An antibody for this site on a bacterial Hsp20/alpha crystallin family protein had to accommodate a mixed surface, where basic and acidic side chains lay among hydrophobic ones on helices and adjoining loops. All structures and binding outcomes described here were predicted by computation, and none was measured.

The target sequence was: MAEALDVDAMLQRFRDRSVAVKKRNLPPVAGPERTRLIQQAQLDFQDFAIVGDAEATLEDGILTLRVDLRPPDARGD

The starting antibody Fv was: VH: QVQLVQSGAEVKKPGASVKVSCKGSGYRSRNNFFHWVRQAPGQRLEWIGEIVSGSTYIYYNQKFKGRVTLTVDISASTAYMELSSLRSEDTAVYYCARSYKLSFSGDYFSVWGQGTLVTVSS VL: DVVMTQSPLSLPVTPGEPASISCRSSQSLLNLFGNNALNWYLQKPGQSPQLLIYGVSNRFSGVPDRFSGSGSGTDFTLKISRVEAEDVGVYYCMQSVQDPYTFGQGTKVEIK

Structure prediction before any mutation:
Amino acid sequence: MAEALDVDAMLQRFRDRSVAVKKRNLPPVAGPERTRLIQQAQLDFQDFAIVGDAEATLEDGILTLRVDLRPPDARGD
Amino acid sequence: QVQLVQSGAEVKKPGASVKVSCKGSGYRSRNNFFHWVRQAPGQRLEWIGEIVSGSTYIYYNQKFKGRVTLTVDISASTAYMELSSLRSEDTAVYYCARSYKLSFSGDYFSVWGQGTLVTVSS
Amino acid sequence: DVVMTQSPLSLPVTPGEPASISCRSSQSLLNLFGNNALNWYLQKPGQSPQLLIYGVSNRFSGVPDRFSGSGSGTDFTLKISRVEAEDVGVYYCMQSVQDPYTFGQGTKVEIK
Repeated sequence: MAEALDVDAMLQRFRDRSVAVKKRNLPPVAGPERTRLIQQAQLDFQDFAIVGDAEATLEDGILTLRVDLRPPDARGD
Repeated sequence: QVQLVQSGAEVKKPGASVKVSCKGSGYRSRNNFFHWVRQAPGQRLEWIGEIVSGSTYIYYNQKFKGRVTLTVDISASTAYMELSSLRSEDTAVYYCARSYKLSFSGDYFSVWGQGTLVTVSS
Repeated sequence: DVVMTQSPLSLPVTPGEPASISCRSSQSLLNLFGNNALNWYLQKPGQSPQLLIYGVSNRFSGVPDRFSGSGSGTDFTLKISRVEAEDVGVYYCMQSVQDPYTFGQGTKVEIK
């Protein structure tokens, strides 16, 4: 049921997954396979980190995730 | 704007424990990535470990695993490092530091605390 | 553990002259993302370390452009094009490619 979703815990799992990607080793592969693994790692890290950094609201069964993707210097802080 | 403020100097006897605090400001507490680094007199910097805020996942330098405990109080924006079974070679300045959150270049420590001198002597 | 070796360990310099510091690692610093995870810090007398360069060659905010980094794999260099009196202190390289993160021995830069 939607009322059982712990949104803060879900976001924490994404943050944890992004850190776990950073801790993976680059395996001893070469050529196109190496390129593919690097690209997959970058996408995994980025996607997990983006979702993990979201501001979330859950209202009337609708989950909204809001993420500021502006460069750090464009955020005005 | 981002600052890390550490607790004051400590003098301890061998076999005791020490707990150093590191209070952060300028970021949301659950997104804080704290590292601990120490420097013994005349020695190189030595990484102790990393704690991801709000997580049970803690990464230790194996040299210290079993003697060091890293924790975070999210509501206080404060990280703690506790080192037990102190020896004279643990005499060092202990730093907390924060890494840049979304880096493909690996972790780098852009913000450092002022350091906490821990002296272990008989 | 990845061993980081700096040379020279002591570097007396004349103000206005260039300086170069070498950092060599016992294994490749290429991380899973295809980048070399090599950083440079300066510890001025009586201060905490401060970040100069991250990811080999990226100058951290506020760091003067006289500082530059280069290298790849296992061999890295920090250069100061014109040393100033405020540049004195101990320079450290650090790898963050695998746990534990490790630092070089430090290079003490001082005015002669």

Residues are numbered sequentially along each chain, with H: marking the heavy chain, L: the light chain and no prefix the target. Each mutant was compared with the parent sequence, the best design up to that point.

H:p.Phe33Tyr added a hydroxyl to a CDR-H1 ring that rested against Val19. After this mutation, predicted affinity was far higher, and the mutant became the parent sequence. The tyrosine kept Val19 and also reached Lys22, whose amine probably suited a polar ring tip, although neighbouring contacts shifted too.

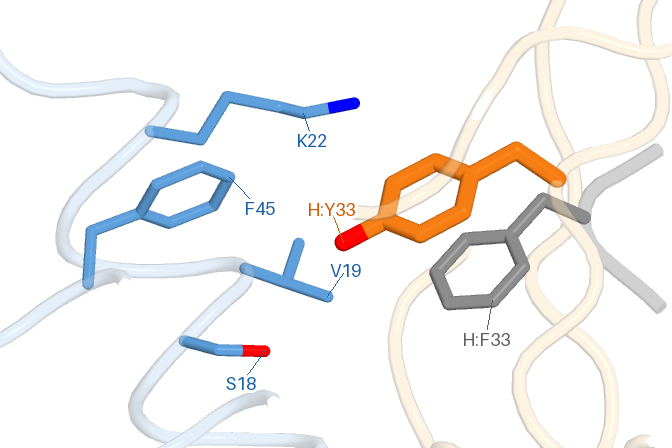
H:p.Phe33Tyr beside Ser18, Val19, Lys22 and Phe45, with the old side chain gray, the new one orange and target residues blue. These views use one predicted model apiece and draw its polar contacts as dashes; the text follows the consensus of the predictions, so the two can differ.

H:p.Arg28Asn replaced a CDR-H1 arginine that had no stable partner in this parent sequence. Following the mutation, the target was expected to be bound less well, so arginine stayed. Asparagine was also unengaged, and L:Tyr101 lost its hydrogen bond to Lys23. Charge may have mattered, since the arginine had paired with Asp53 in the starting design.

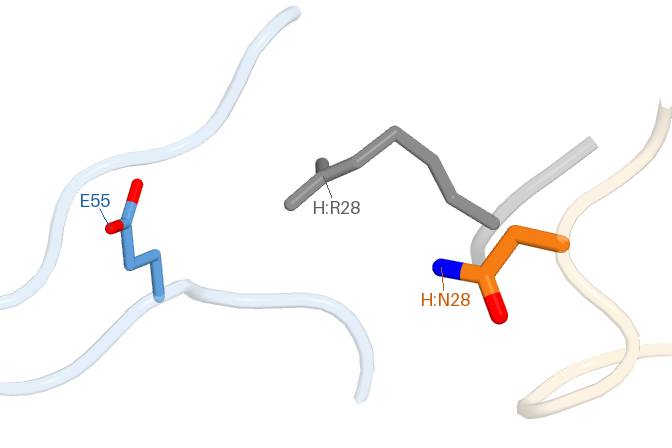
H:p.Arg28Asn with target Glu55.

L:p.Leu32Ile altered a CDR-L1 residue lying against Val21, Arg24, Asn25, Leu26 and Ala41. This variant was a stronger predicted binder and was carried forward. Isoleucine retained only Arg24, Leu26 and Ala41, while H:Arg28 regained its salt bridge to Asp53. The local contacts did not explain the improvement.

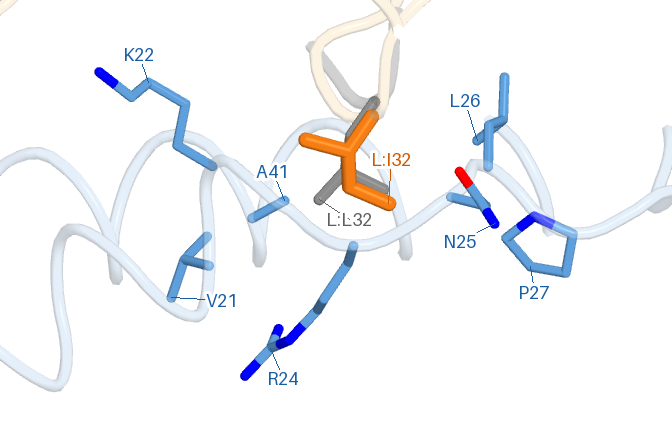
L:p.Leu32Ile among Val21, Arg24, Asn25, Leu26 and Ala41.

L:p.Leu30Tyr enlarged a CDR-L1 side chain touching Leu26. After the mutation, computed affinity was about the same, and leucine was kept. Tyrosine only grazed Leu26 and Arg34, apparently making little use of its ring.

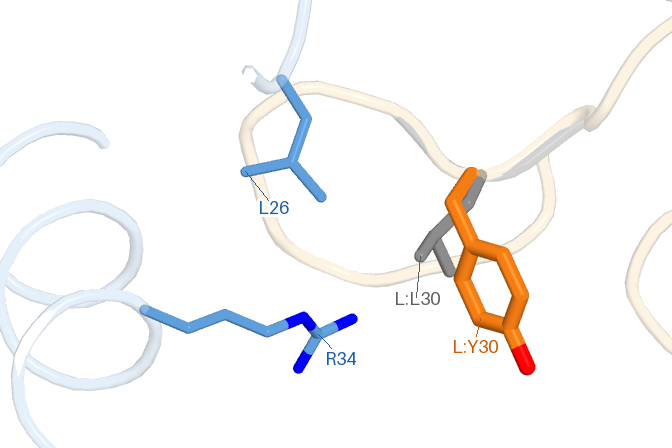
L:p.Leu30Tyr near Leu26 and Arg34.

H:p.Asn31Phe, at a CDR-H1 contact with Arg15, was combined with H:p.Tyr100Leu, at a CDR-H3 position without a steady partner. Following these mutations, better binding was predicted, and both entered the parent sequence. Phenylalanine spanned Arg15, Ala49, Gly52 and Asp53, leucine brushed Lys22, and H:Tyr33 gained a hydrogen bond to Lys22. Surface burial by the new ring plausibly helped, but neither mutation was tested alone.

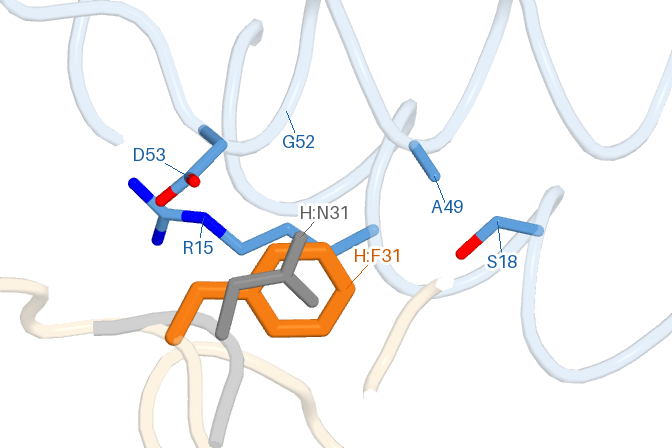
H:p.Asn31Phe among Arg15, Ser18, Ala49, Gly52 and Asp53.

H:p.Ser55Ala removed a CDR-H2 hydroxyl that hydrogen-bonded to Asp16. The mutant was modelled as a roughly equivalent binder and was not adopted. Alanine met Arg15, and a backbone hydrogen bond formed between H:Tyr57 and Asp16, perhaps compensating for the lost one.

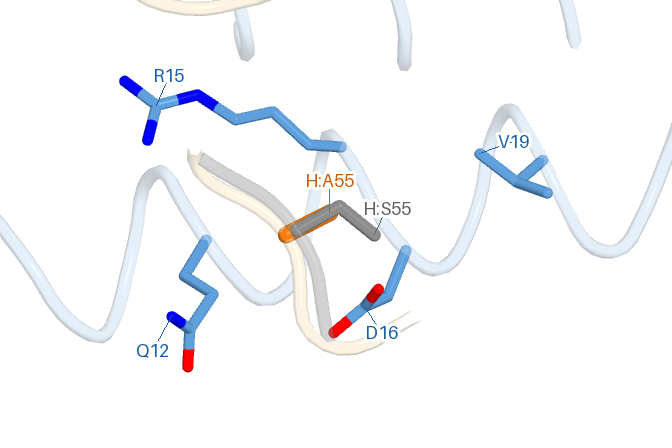
H:p.Ser55Ala with Gln12, Arg15, Asp16 and Val19.

H:p.Val52Ile lengthened a CDR-H2 side chain seated against Val19. Predicted affinity afterwards was essentially unchanged, so valine remained. Isoleucine held Val19 while H:Tyr33 lost it, suggesting that extra bulk merely redistributed the packing.

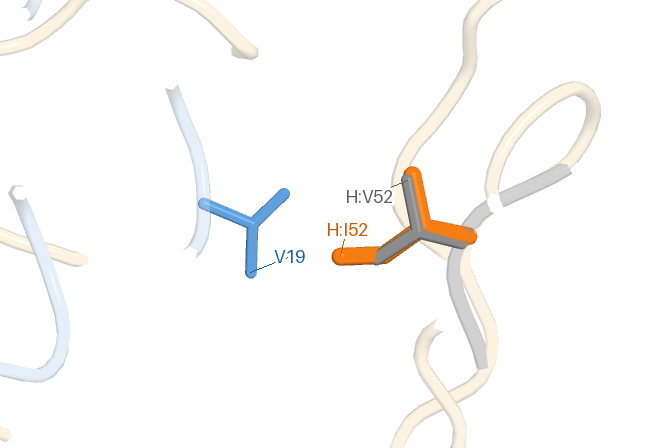
H:p.Val52Ile beside Val19.

H:p.Tyr27His exchanged a CDR-H1 ring that lay against Asp77. Following the exchange, the target was expected to be bound about as well, and tyrosine was retained. Histidine only skimmed Gly76, implying that contact with the target's C-terminus contributed little.

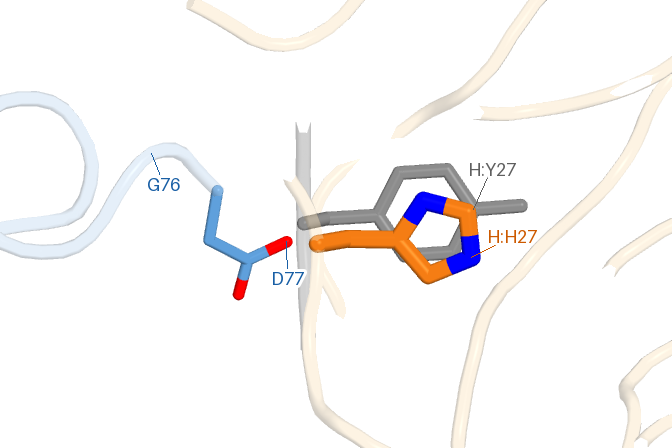
H:p.Tyr27His near Gly76 and Asp77.

H:p.Phe104Leu replaced the CDR-H3 ring covering Gln42 and Phe45. This variant was a comparable predicted binder and left the parent sequence in place. Leucine kept both contacts and added Gln46, so an aliphatic side chain seemed sufficient.

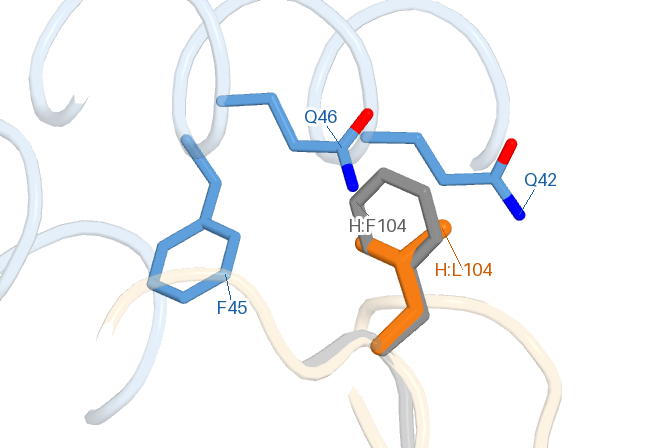
H:p.Phe104Leu with Gln42, Phe45 and Gln46.

H:p.Phe104Ser removed the same ring, while L:p.Asp99Lys reversed a CDR-L3 charge that formed a salt bridge with Lys23. After these mutations, computed affinity was lower, and both were discarded. Serine scarcely reached Phe45, the new lysine found no lasting partner, and H:Leu102 lost Phe45 and Gln46. Reduced packing, a like charge near Lys23, or both could have been responsible.

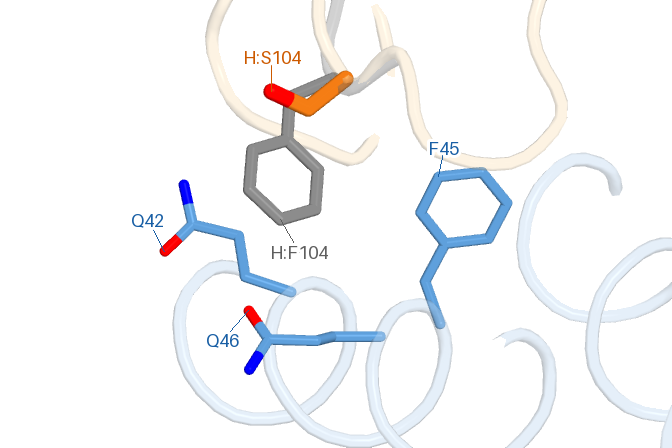
H:p.Phe104Ser with Gln42, Phe45 and Gln46.

H:p.Asn32Ser shortened a CDR-H1 residue lacking persistent target contact. Following the mutation, predicted binding roughly matched that of the parent sequence, which was kept. Serine was likewise unengaged, consistent with a peripheral position.

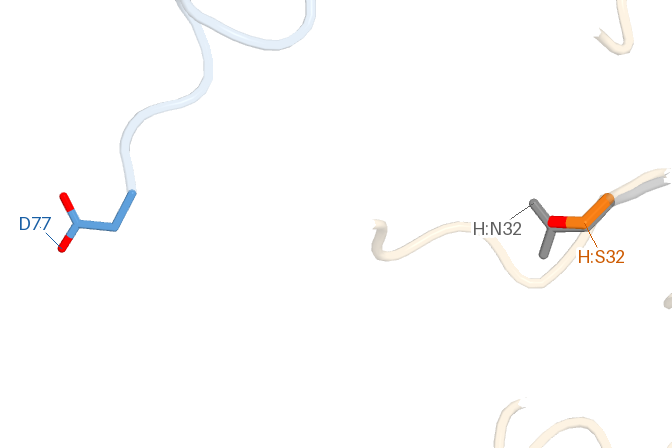
H:p.Asn32Ser with target Asp77.

H:p.Tyr27Phe and the CDR-H3 mutation H:p.Arg98Glu changed residues that touched Asp77, the arginine only faintly. The double mutant was a similarly effective binder in the model and was set aside. Neither new residue held the target steadily, again suggesting that Asp77 offered little.

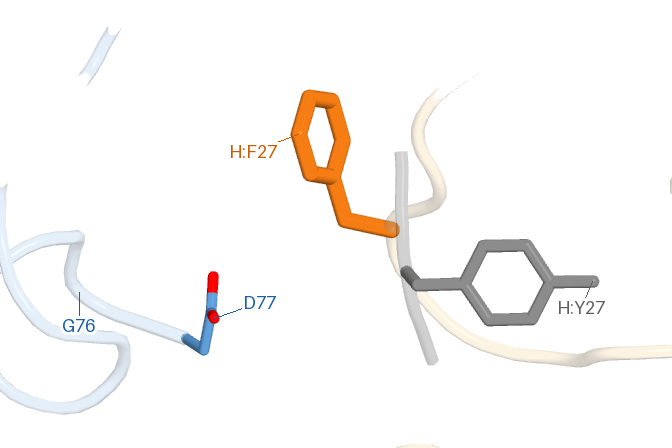
H:p.Tyr27Phe near Gly76 and Asp77.

L:p.Ile32Leu restored leucine at the contact with Arg24, Leu26 and Ala41, while L:p.Asp99Glu lengthened the acid paired with Lys23. After both mutations, predicted affinity was about level, and neither was retained. Leucine added Val21 and glutamate preserved the salt bridge, but H:Tyr33 lost its hydrogen bond to Lys22. Given the earlier preference for isoleucine, opposing effects may have cancelled.

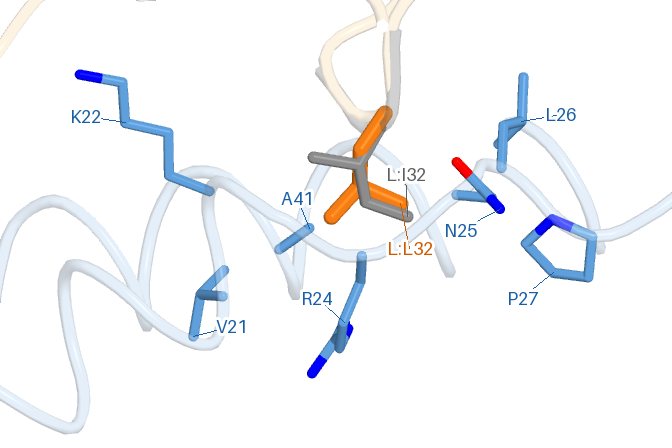
L:p.Ile32Leu among Val21, Arg24, Leu26 and Ala41.

H:p.Tyr27Gly removed the entire side chain resting on Asp77. Following its removal, the target was expected to be bound much as before, and the parent sequence stood. Glycine made no stable contact, supporting the inference that this ring was dispensable.

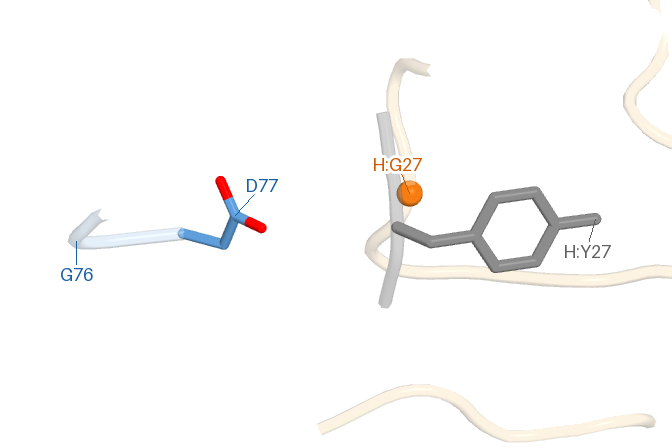
H:p.Tyr27Gly near Gly76 and Asp77.

H:p.Tyr57Lys put a charge in place of a CDR-H2 ring contacting Val19 and Lys23. As a variant of the parent sequence, it was predicted to be about equally effective and was not taken forward. Lysine lay along Asp16 and Val19, while H:Tyr59 took up Val19 and Lys23, possibly standing in for the missing ring.

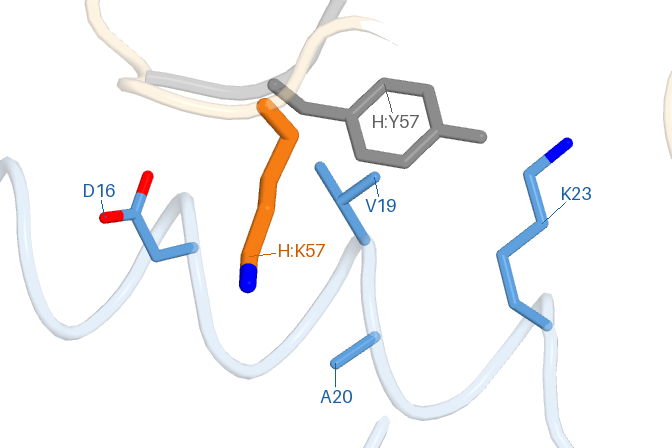
H:p.Tyr57Lys with Asp16, Val19, Ala20 and Lys23.

H:p.Phe31Gln replaced the ring spanning Arg15, Ala49, Gly52 and Asp53, and H:p.Leu100Trp enlarged the residue grazing Lys22. After these mutations, modelled affinity fell, and the pair was dropped. Glutamine hydrogen-bonded to Ser18 and the Arg15 backbone but gave up Ala49, Gly52 and Asp53. Tryptophan reached Pro72, and the hydrogen bond from H:Tyr33 to Lys22 disappeared. Polar bonds may have been a poor substitute for ring packing, although a cost from tryptophan could not be excluded.

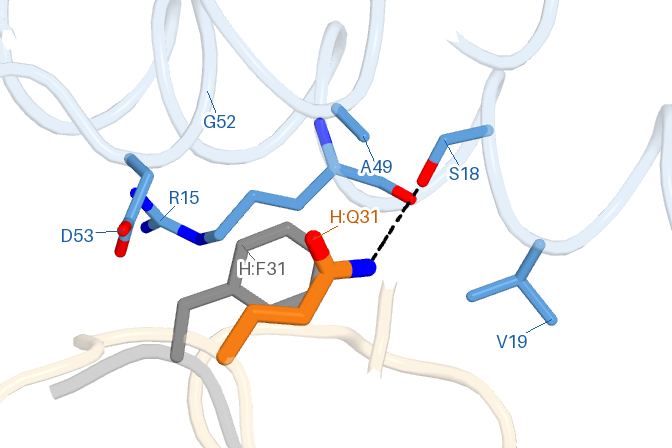
H:p.Phe31Gln among Arg15, Ser18, Ala49, Gly52 and Asp53.

H:p.Leu100Val and H:p.Ser103Thr introduced beta-branching at CDR-H3 positions in marginal contact with Lys22 and Phe45, respectively. Following these mutations, similar binding was predicted, and neither was adopted. Valine had no steady partner and threonine still only brushed Phe45, so little seemed to depend on either exchange.

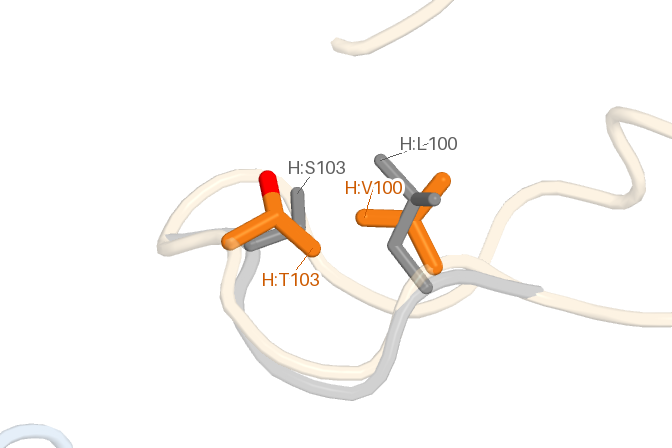
H:p.Leu100Val and H:p.Ser103Thr, with no target residue close enough to draw.

L:p.Phe33Thr removed a CDR-L1 ring set among Val21, Lys22, Ala41, Gln42 and Phe45. The mutant was computed to be about as effective a binder as the parent sequence, which was retained. Threonine kept only the packing and backbone hydrogen bond with Gln42, while L:Ile32 picked up Lys22. The contacts did not readily explain why so much lost packing was tolerated.

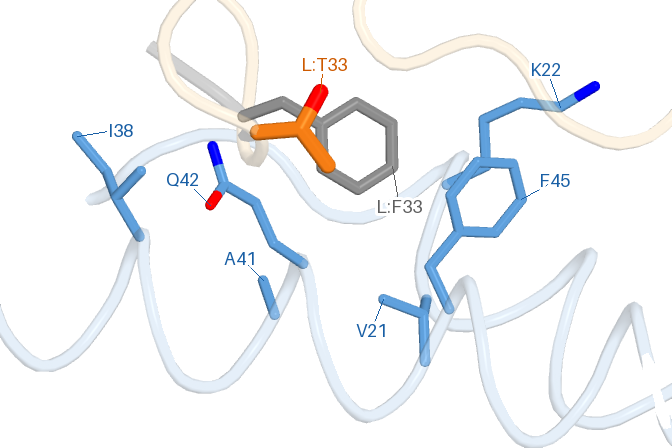
L:p.Phe33Thr among Val21, Lys22, Ala41, Gln42 and Phe45.

The best design overall carried H:p.Asn31Phe, H:p.Phe33Tyr, H:p.Tyr100Leu and L:p.Leu32Ile, and was predicted to bind far better than the starting Fv.

Its sequence was: VH: QVQLVQSGAEVKKPGASVKVSCKGSGYRSRFNYFHWVRQAPGQRLEWIGEIVSGSTYIYYNQKFKGRVTLTVDISASTAYMELSSLRSEDTAVYYCARSLKLSFSGDYFSVWGQGTLVTVSS VL: DVVMTQSPLSLPVTPGEPASISCRSSQSLLNIFGNNALNWYLQKPGQSPQLLIYGVSNRFSGVPDRFSGSGSGTDFTLKISRVEAEDVGVYYCMQSVQDPYTFGQGTKVEIK

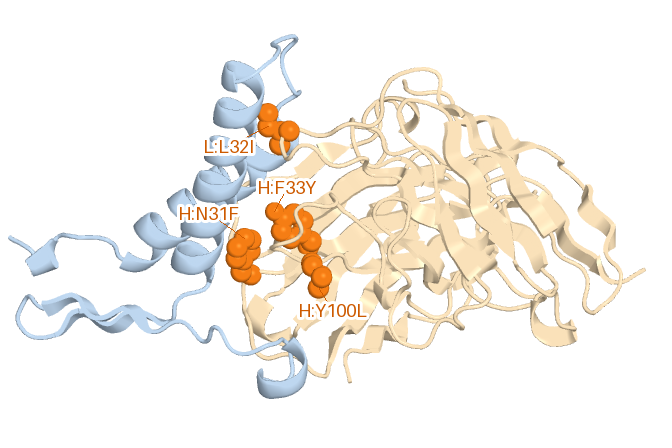
The final complex, with the target pale blue, the binder pale orange and side chains differing from the start as orange spheres.

The predictions most clearly favored a hydroxyl-bearing ring, H:Tyr33, against Val19 and Lys22. They also favored the branched hydrophobic L:Ile32 beside Leu26 and Ala41 and, as a pair, the aromatic H:Phe31 between Arg15 and Asp53 with the aliphatic H:Leu100. The modelled interface further rested on hydrophobic H:Leu102 and H:Phe104 over Phe45, with leucine an adequate replacement for the latter. Complementary charges completed it: H:Glu50 and L:Asp99 faced Lys23, H:Asp107 faced Lys22, and H:Lys101 faced Asp53.

Replacing H:Tyr27, H:Ser55, H:Tyr57 or L:Phe33 was tolerated, and enlarging H:Val52 or L:Leu30 brought no predicted gain. The changes to avoid, on this computed evidence, were exchanging the basic H:Arg28 for asparagine, combining a polar residue at H:31 with a bulky one at H:100, and combining a small polar residue at H:104 with a positive charge at L:99.